# Shaping a minibinder for a MarR family regulator

A phenylalanine sits amid this binding site, its aromatic ring in the company of a histidine, a tyrosine and several charged side chains. The target is a MarR family DNA-binding transcriptional regulator from Pseudomonadaceae, and the binder is a 69-residue minibinder.

Target sequence: MVMDRKINVASVRMQPLDPLDPSLELLHFGFRGLTVDADRFLATLGLSRVHHRILYVIARSEEINVGDLAATLGVSKQALHRPLTHLFERELVGYTRQAGRHRFKLLVLSDSGEAVERQASELERSALREAFTATDAAGRDAWDAVMRALAERLN

Starting binder: LTQEEKEEIIEVLMERWIDSHAELQRRRRARRAAAGGLLEDPNEGATPEDYRLMRIMATVDALMALLAQ

Co-folded model of the target and the binder:
Amino acid sequence: MVMDRKINVASVRMQPLDPLDPSLELLHFGFRGLTVDADRFLATLGLSRVHHRILYVIARSEEINVGDLAATLGVSKQALHRPLTHLFERELVGYTRQAGRHRFKLLVLSDSGEAVERQASELERSALREAFTATDAAGRDAWDAVMRALAERLN
Amino acid sequence: LTQEEKEEIIEVLMERWIDSHAELQRRRRARRAAAGGLLEDPNEGATPEDYRLMRIMATVDALMALLAQ
């Protein structure tokens, strides 16, 4: 009995066409549940999930330019332009210069950008931590294994 | 345009946007400091140079939108 509970986040009740459909829906709705509080927080600042992804990557990178950022996020430089310039205008992202002949500016977070990233990430970690109380260490290992298998399809 | 030429142009445009924004913000902060920190409108006291920087940023935005097509 895989899907005994009703998950109703839409106005239309869906019926499965395959035994795996409930698992596919759980992945979709699980991700929305993981991010909803962070997305709500970001919205109070005029930001969206793409902005948090940008802040997230910059915060965890030692030396990153715009090309590296676009590649890491899996988007074109053109698609990155508007959300990235919005973060510059909000002074959440800045740049630094390297000495010598490096022609690309390196992206950094401001103190405010770090605070926004930290809060958004903590909201997601809090949701994940709470969700993990439904299982034990073996269950978390199994979840990690399945998620890793899916993520490796991106390579 | 080849894909390589397009990517070079995009890189130059993004760098120009960033440089223009940094200078505009430096100029806005200087005016705010000169006014004792209470200047609310970032365009109050703006000079022709400030408007030139804003036009560069807007031009880059427009060119980037065209290149995304």

All structures and binding effects here are computed, not measured. Each design makes one change to the incumbent, the best binder so far.

## Design 1

Binder Leu67, in helix 2, only grazes target Gln78. Is leucine 67 to isoleucine a predicted gain-of-affinity substitution?

Prediction: No, affinity is essentially unchanged. Ile67 makes no lasting contact, suggesting a peripheral position. The starting binder remains the incumbent.

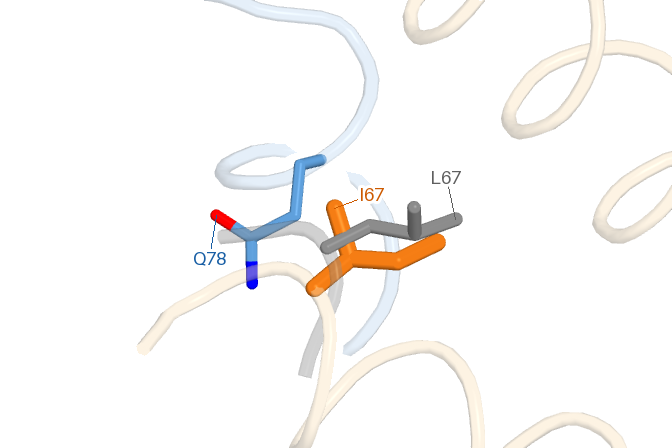
Leucine 67 to isoleucine near Gln78, with the old side chain gray, the new one orange and target residues blue. These views use one predicted model apiece and draw its polar contacts as dashes; the description keeps to bonds found in a majority of the models.

## Design 2

Binder Ile18, in helix 1, rests against target Phe88, Tyr95 and Lys105. Should isoleucine 18 to leucine be considered a predicted gain-of-binding variant?

Prediction: No, binding is neutral. Leu18 keeps Phe88 and Lys105 but loses Tyr95. A new salt bridge from binder Asp19 to target Arg97 may compensate.

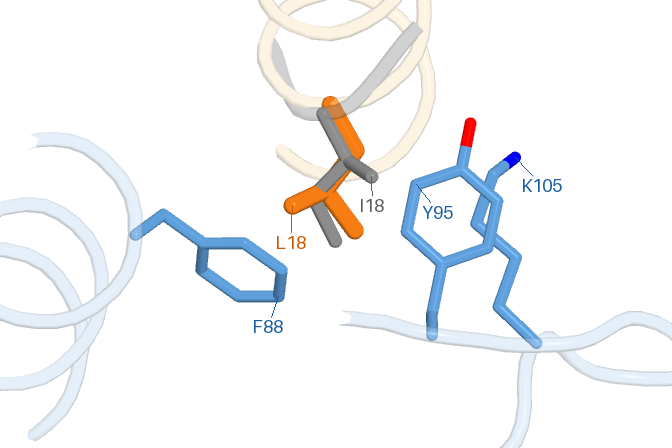
Isoleucine 18 to leucine, with target Phe88, Tyr95 and Lys105.

## Design 3

Binder Ile18 still meets target Phe88, Tyr95 and Lys105. What happens to modelled affinity on changing isoleucine 18 to methionine?

Prediction: Affinity rises sharply, and this becomes the incumbent. Met18 keeps those partners and adds target Val66, probably because its longer, flexible chain fits the hydrophobic patch better. Nearby, binder Glu15 and Asp19 also gain contacts.

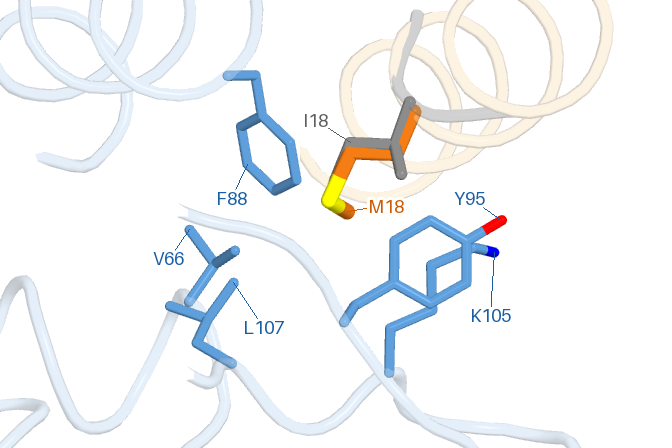
Isoleucine 18 to methionine, with target Val66, Phe88, Tyr95, Lys105 and Leu107.

## Design 4

Binder Glu7, early in helix 1, brushes target Lys77. Would changing glutamate 7 to arginine improve on the incumbent?

Prediction: No, a large setback. Arg7 finds no stable partner, and binder Asp19 loses its hydrogen bond to target Tyr95. Positive charge near Lys77 may be repelled.

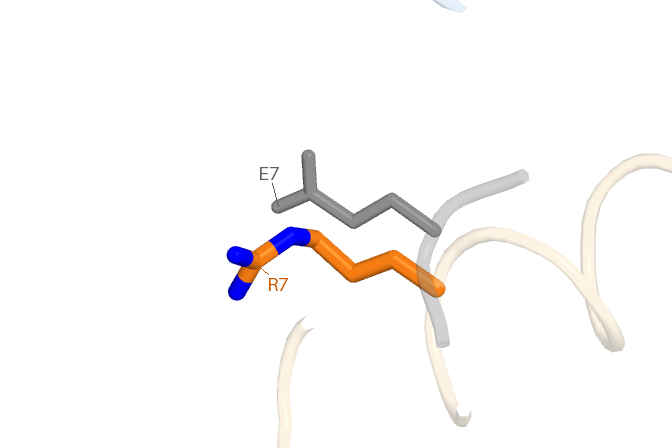
Glutamate 7 to arginine, with no target residue near enough to draw.

## Design 5

Binder Met64, in helix 2, leans on target His81. Is methionine 64 to leucine expected to gain affinity?

Prediction: No, it reduces affinity. Leu64 still touches His81, so the contacts leave the loss unexplained.

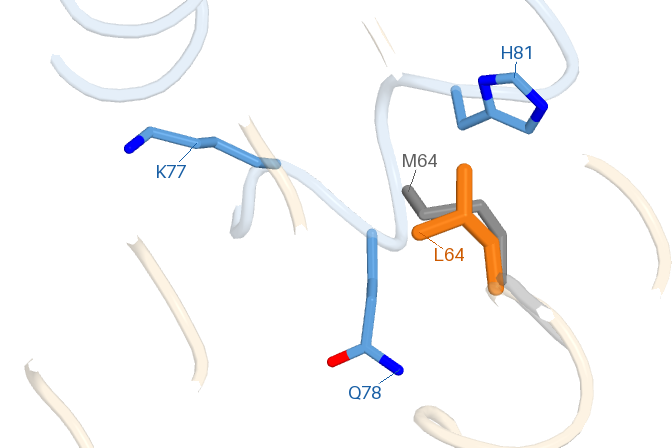
Methionine 64 to leucine, with target Lys77, Gln78 and His81.

## Design 6

Binder Glu15, in helix 1, lies against target Lys105 and forms a salt bridge with it. Should glutamate 15 to glutamine count as a predicted binding gain?

Prediction: No, it loses binding. Gln15 only skims target Arg103, Phe104 and Lys105, while binder Asp19 loses its links to target Tyr95 and Arg97. The whole patch seems to loosen.

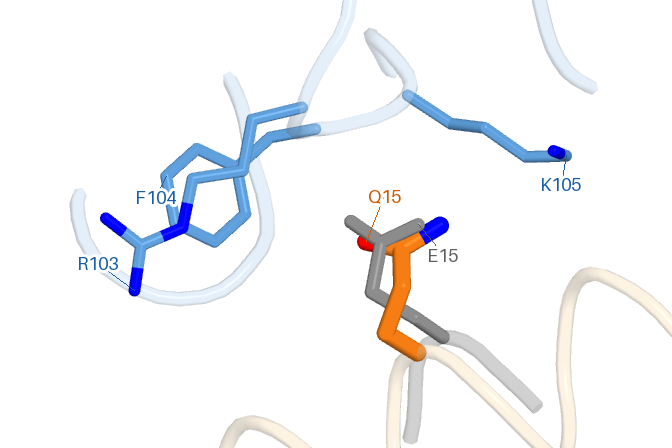
Glutamate 15 to glutamine, with target Arg103, Phe104 and Lys105.

## Design 7

Binder Trp17, in helix 1, spans target His81, Thr85, Phe88 and Glu89. What does changing tryptophan 17 to threonine do to computed affinity?

Prediction: Affinity falls steeply. No reliable bound arrangement emerges, probably because threonine is too small to cover this face of the target helix.

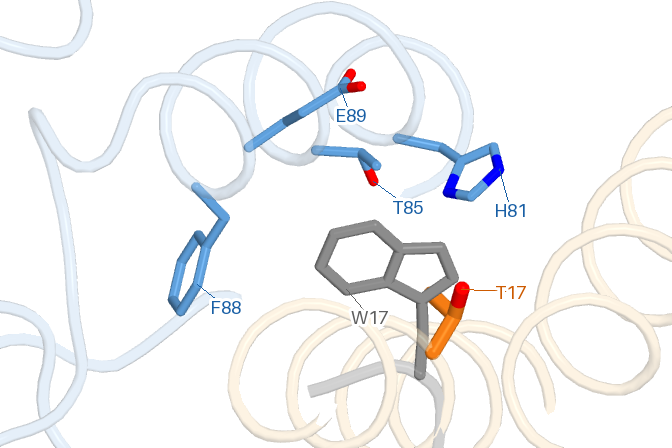
Tryptophan 17 to threonine, with target His81, Thr85, Phe88 and Glu89.

## Design 8

Binder Met14, in helix 1, nestles against target Val66 and His81. Would changing methionine 14 to glutamine improve our hit?

Prediction: No, a setback. Gln14 instead hydrogen-bonds to the backbone of target Lys77, apparently a poor exchange for nonpolar packing.

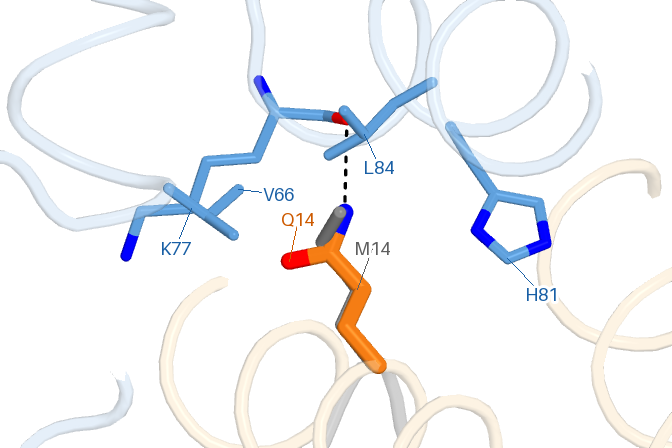
Methionine 14 to glutamine, with target Val66, Lys77, His81 and Leu84.

## Design 9

Binder Arg29, further along helix 1, forms a salt bridge with target Glu91. Is arginine 29 to lysine a predicted gain-of-affinity substitution?

Prediction: No, affinity is about the same. Lys29 scarcely reaches Glu91, suggesting that the bridge contributes little.

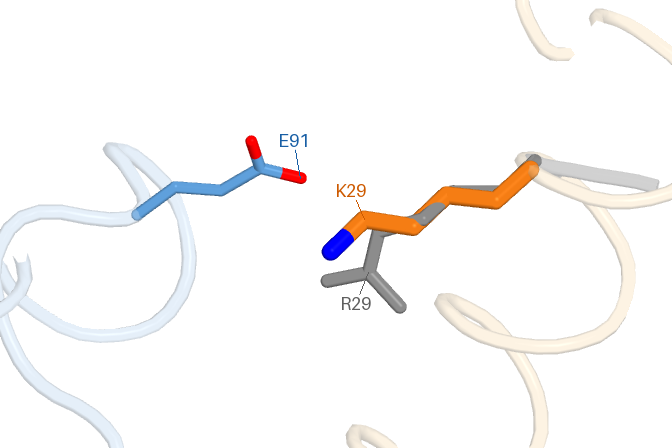
Arginine 29 to lysine, with target Glu91.

## Design 10

Binder Asp61, in helix 2, hydrogen-bonds to target His81. Should aspartate 61 to asparagine be expected to gain binding?

Prediction: No, binding is neutral. Asn61 keeps the hydrogen bond, so the charge appears dispensable.

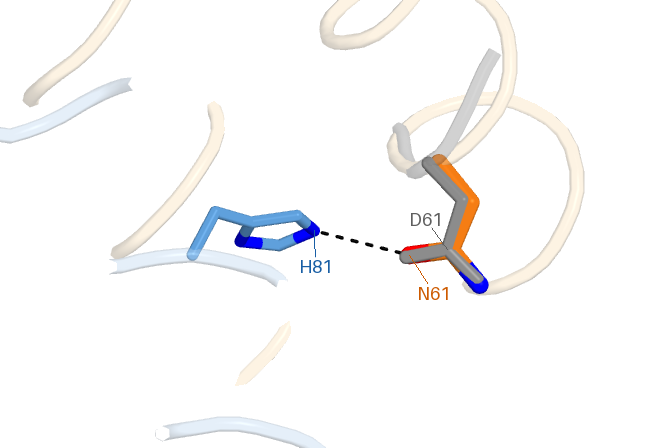
Aspartate 61 to asparagine, with target His81.

## Design 11

Binder Trp17 covers target His81, Thr85, Phe88 and Glu89. What happens to modelled affinity on changing tryptophan 17 to isoleucine?

Prediction: Affinity falls sharply, and the binder cannot be placed with confidence. Hydrophobicity alone apparently cannot replace the broad, flat indole ring.

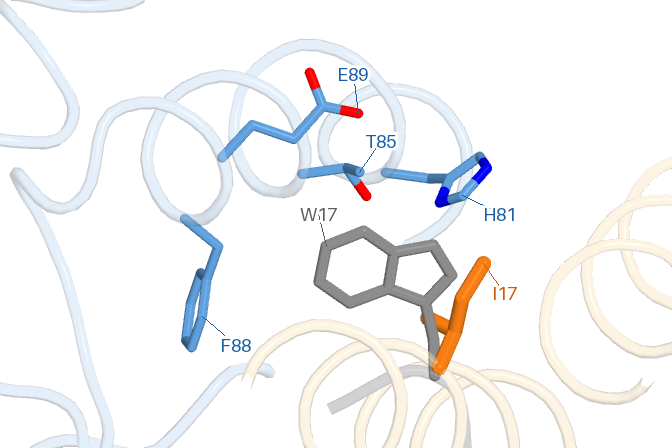
Tryptophan 17 to isoleucine, with target His81, Thr85, Phe88 and Glu89.

## Design 12

Binder Asp19, in helix 1, hydrogen-bonds to target Tyr95 and forms salt bridges with Arg97 and Lys105. Would changing aspartate 19 to tyrosine improve on the incumbent?

Prediction: No, a major setback. Tyr19 makes only glancing contact with those residues. A bulky, neutral ring probably suits this positive patch less than a carboxylate does.

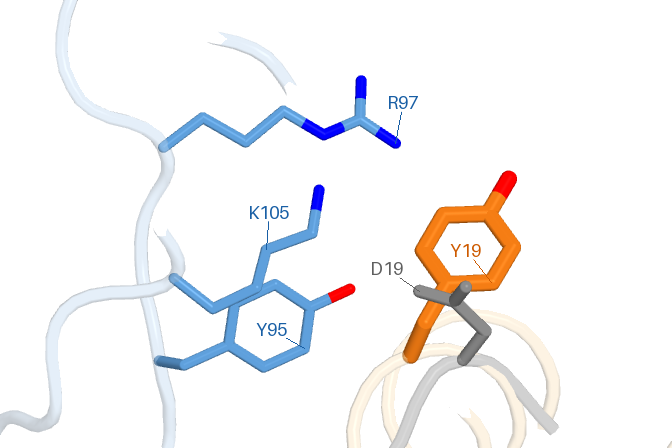
Aspartate 19 to tyrosine, with target Tyr95, Arg97 and Lys105.

## Design 13

Binder Ala22, in helix 1, sits against target Tyr95. Is alanine 22 to serine expected to gain affinity?

Prediction: No, affinity is essentially unchanged. Ser22 keeps the contact, so either small side chain seems to fit.

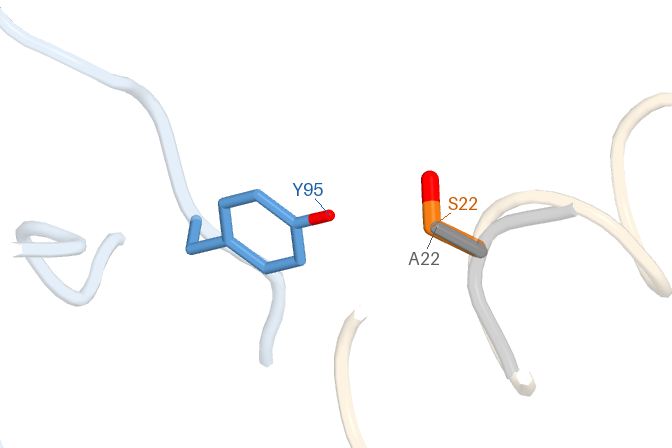
Alanine 22 to serine, with target Tyr95.

## Design 14

Binder Ile10, in helix 1, rests on target Lys77 and Gln78. Should isoleucine 10 to leucine be considered a predicted gain-of-binding variant?

Prediction: Yes, it gains binding and becomes the incumbent. Leu10 keeps both partners, while binder Glu11 reaches target Lys77 and binder Met14 reaches target Leu80. Moving the side chain's branch outward may let the helix settle better, although binder Glu15 loses its salt bridge.

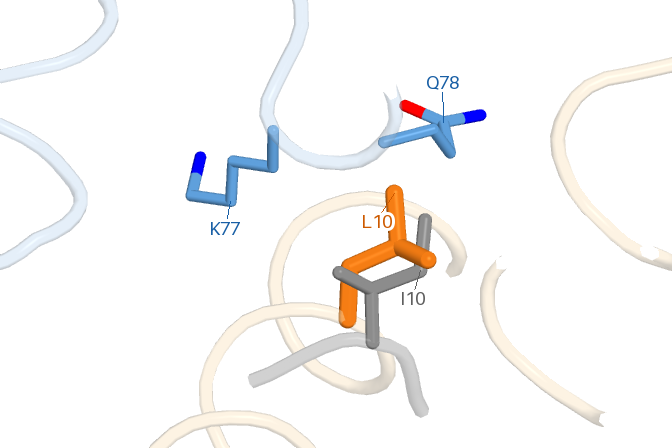
Isoleucine 10 to leucine, with target Lys77 and Gln78.

## Design 15

Binder Glu7 now forms a salt bridge with target Lys77. What does changing glutamate 7 to aspartate do to computed affinity?

Prediction: Affinity falls. Asp7 hardly touches Lys77, and binder Met64 loses contact with that lysine. The shorter acid probably lacks the reach for the bridge.

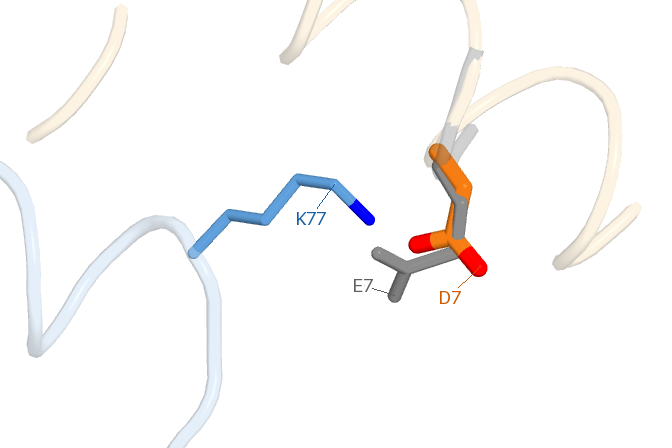
Glutamate 7 to aspartate, with target Lys77.

## Design 16

Binder Leu10 lies against target Lys77 and Gln78. Would changing leucine 10 to serine improve our hit?

Prediction: Yes, an improvement, and the new incumbent. Ser10 still touches Lys77 and hydrogen-bonds to Gln78. Binder Lys6 gains a backbone hydrogen bond to Gln78, and binder Glu7 bonds to the backbone of Lys77. A small polar residue may allow a closer approach, outweighing contacts lost from helix 2.

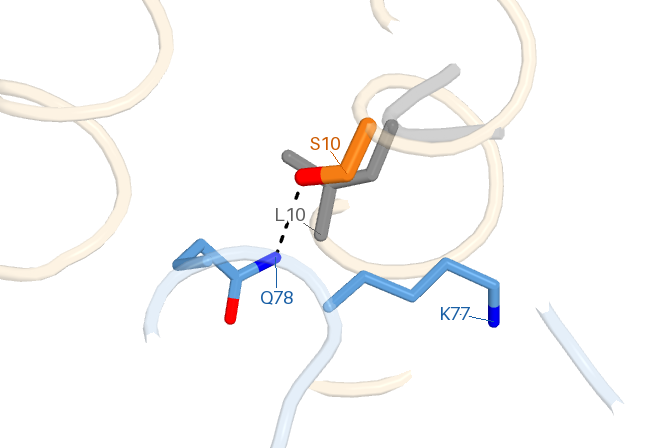
Leucine 10 to serine, with target Lys77 and Gln78.

## Design 17

In this incumbent, binder Glu15 has both packing and a salt bridge with target Lys105. Is glutamate 15 to phenylalanine a predicted gain-of-affinity substitution?

Prediction: No, affinity is about the same. Phe15 loses the bridge but stays against Lys105. Glutamine kept neither interaction, so packing may matter more than charge here.

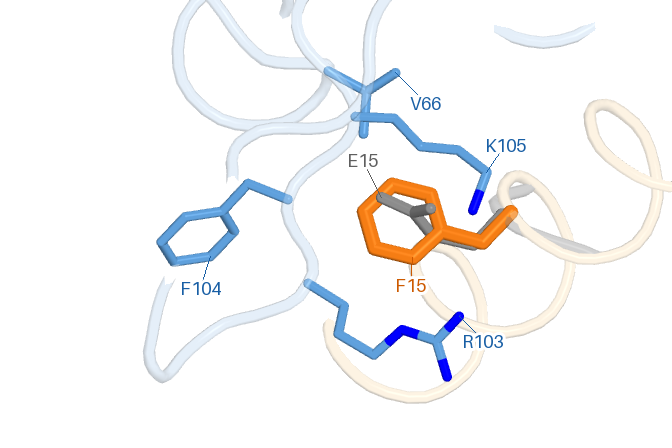
Glutamate 15 to phenylalanine, with target Val66, Arg103, Phe104 and Lys105.

## Design 18

Binder Met64 now touches target Gln78 and His81. Should methionine 64 to threonine count as a predicted binding gain?

Prediction: No, it loses binding. Thr64 keeps both partners, but binder Glu7, Ser10 and Met14 each lose an interaction with target Lys77. Since leucine also fares worse, a long, unbranched chain may seat the binder better.

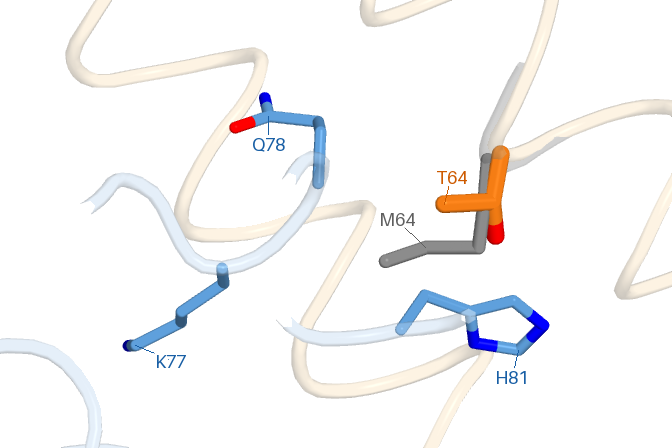
Methionine 64 to threonine, with target Lys77, Gln78 and His81.

## Design 19

With Ser10 in the binder, its Glu7 lies against target Ser76 and Lys77, engaging both the lysine's backbone and its charge. What happens to modelled affinity on changing glutamate 7 to aspartate now?

Prediction: Affinity holds steady. Asp7 trades those contacts for a hydrogen bond to target Gln78, which may supply the compensation missing in Design 15. A change's effect can depend on its neighbours.

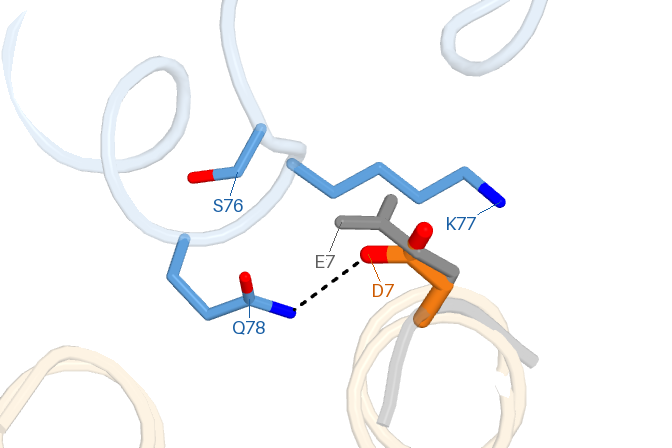
Glutamate 7 to aspartate, with target Ser76, Lys77 and Gln78.

## What this target wants

The best overall is Design 16, predicted to bind far better than the start. It carries isoleucine 18 to methionine and, by way of leucine, isoleucine 10 to serine.

Final binder: LTQEEKEEISEVLMERWMDSHAELQRRRRARRAAAGGLLEDPNEGATPEDYRLMRIMATVDALMALLAQ

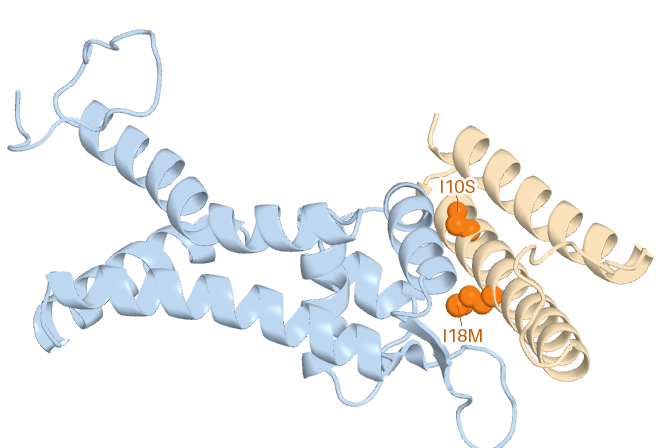
The final complex, with the target pale blue, the binder pale orange and the changed side chains, Ser10 and Met18, as orange spheres.

The predictions favor a nonpolar core on binder helix 1: the broad ring of Trp17 across target His81 and Phe88, flanked by flexible methionines at 14 and 18 that reach target Val66. From helix 2, Met64 is preferred against target His81.

Around that core, they favor a small hydrogen-bonding serine at 10 for target Gln78, an acid at 7 near target Lys77, aspartate at 19 facing target Lys105, and a side chain at 15 that lies against the same lysine. Binder positions 22, 29, 61 and 67 tolerate the conservative changes tried.

They disfavor a smaller, nonaromatic residue at 17, positive charge at 7, a bulky neutral ring at 19, glutamine at 14 or 15, and branched replacements at 64.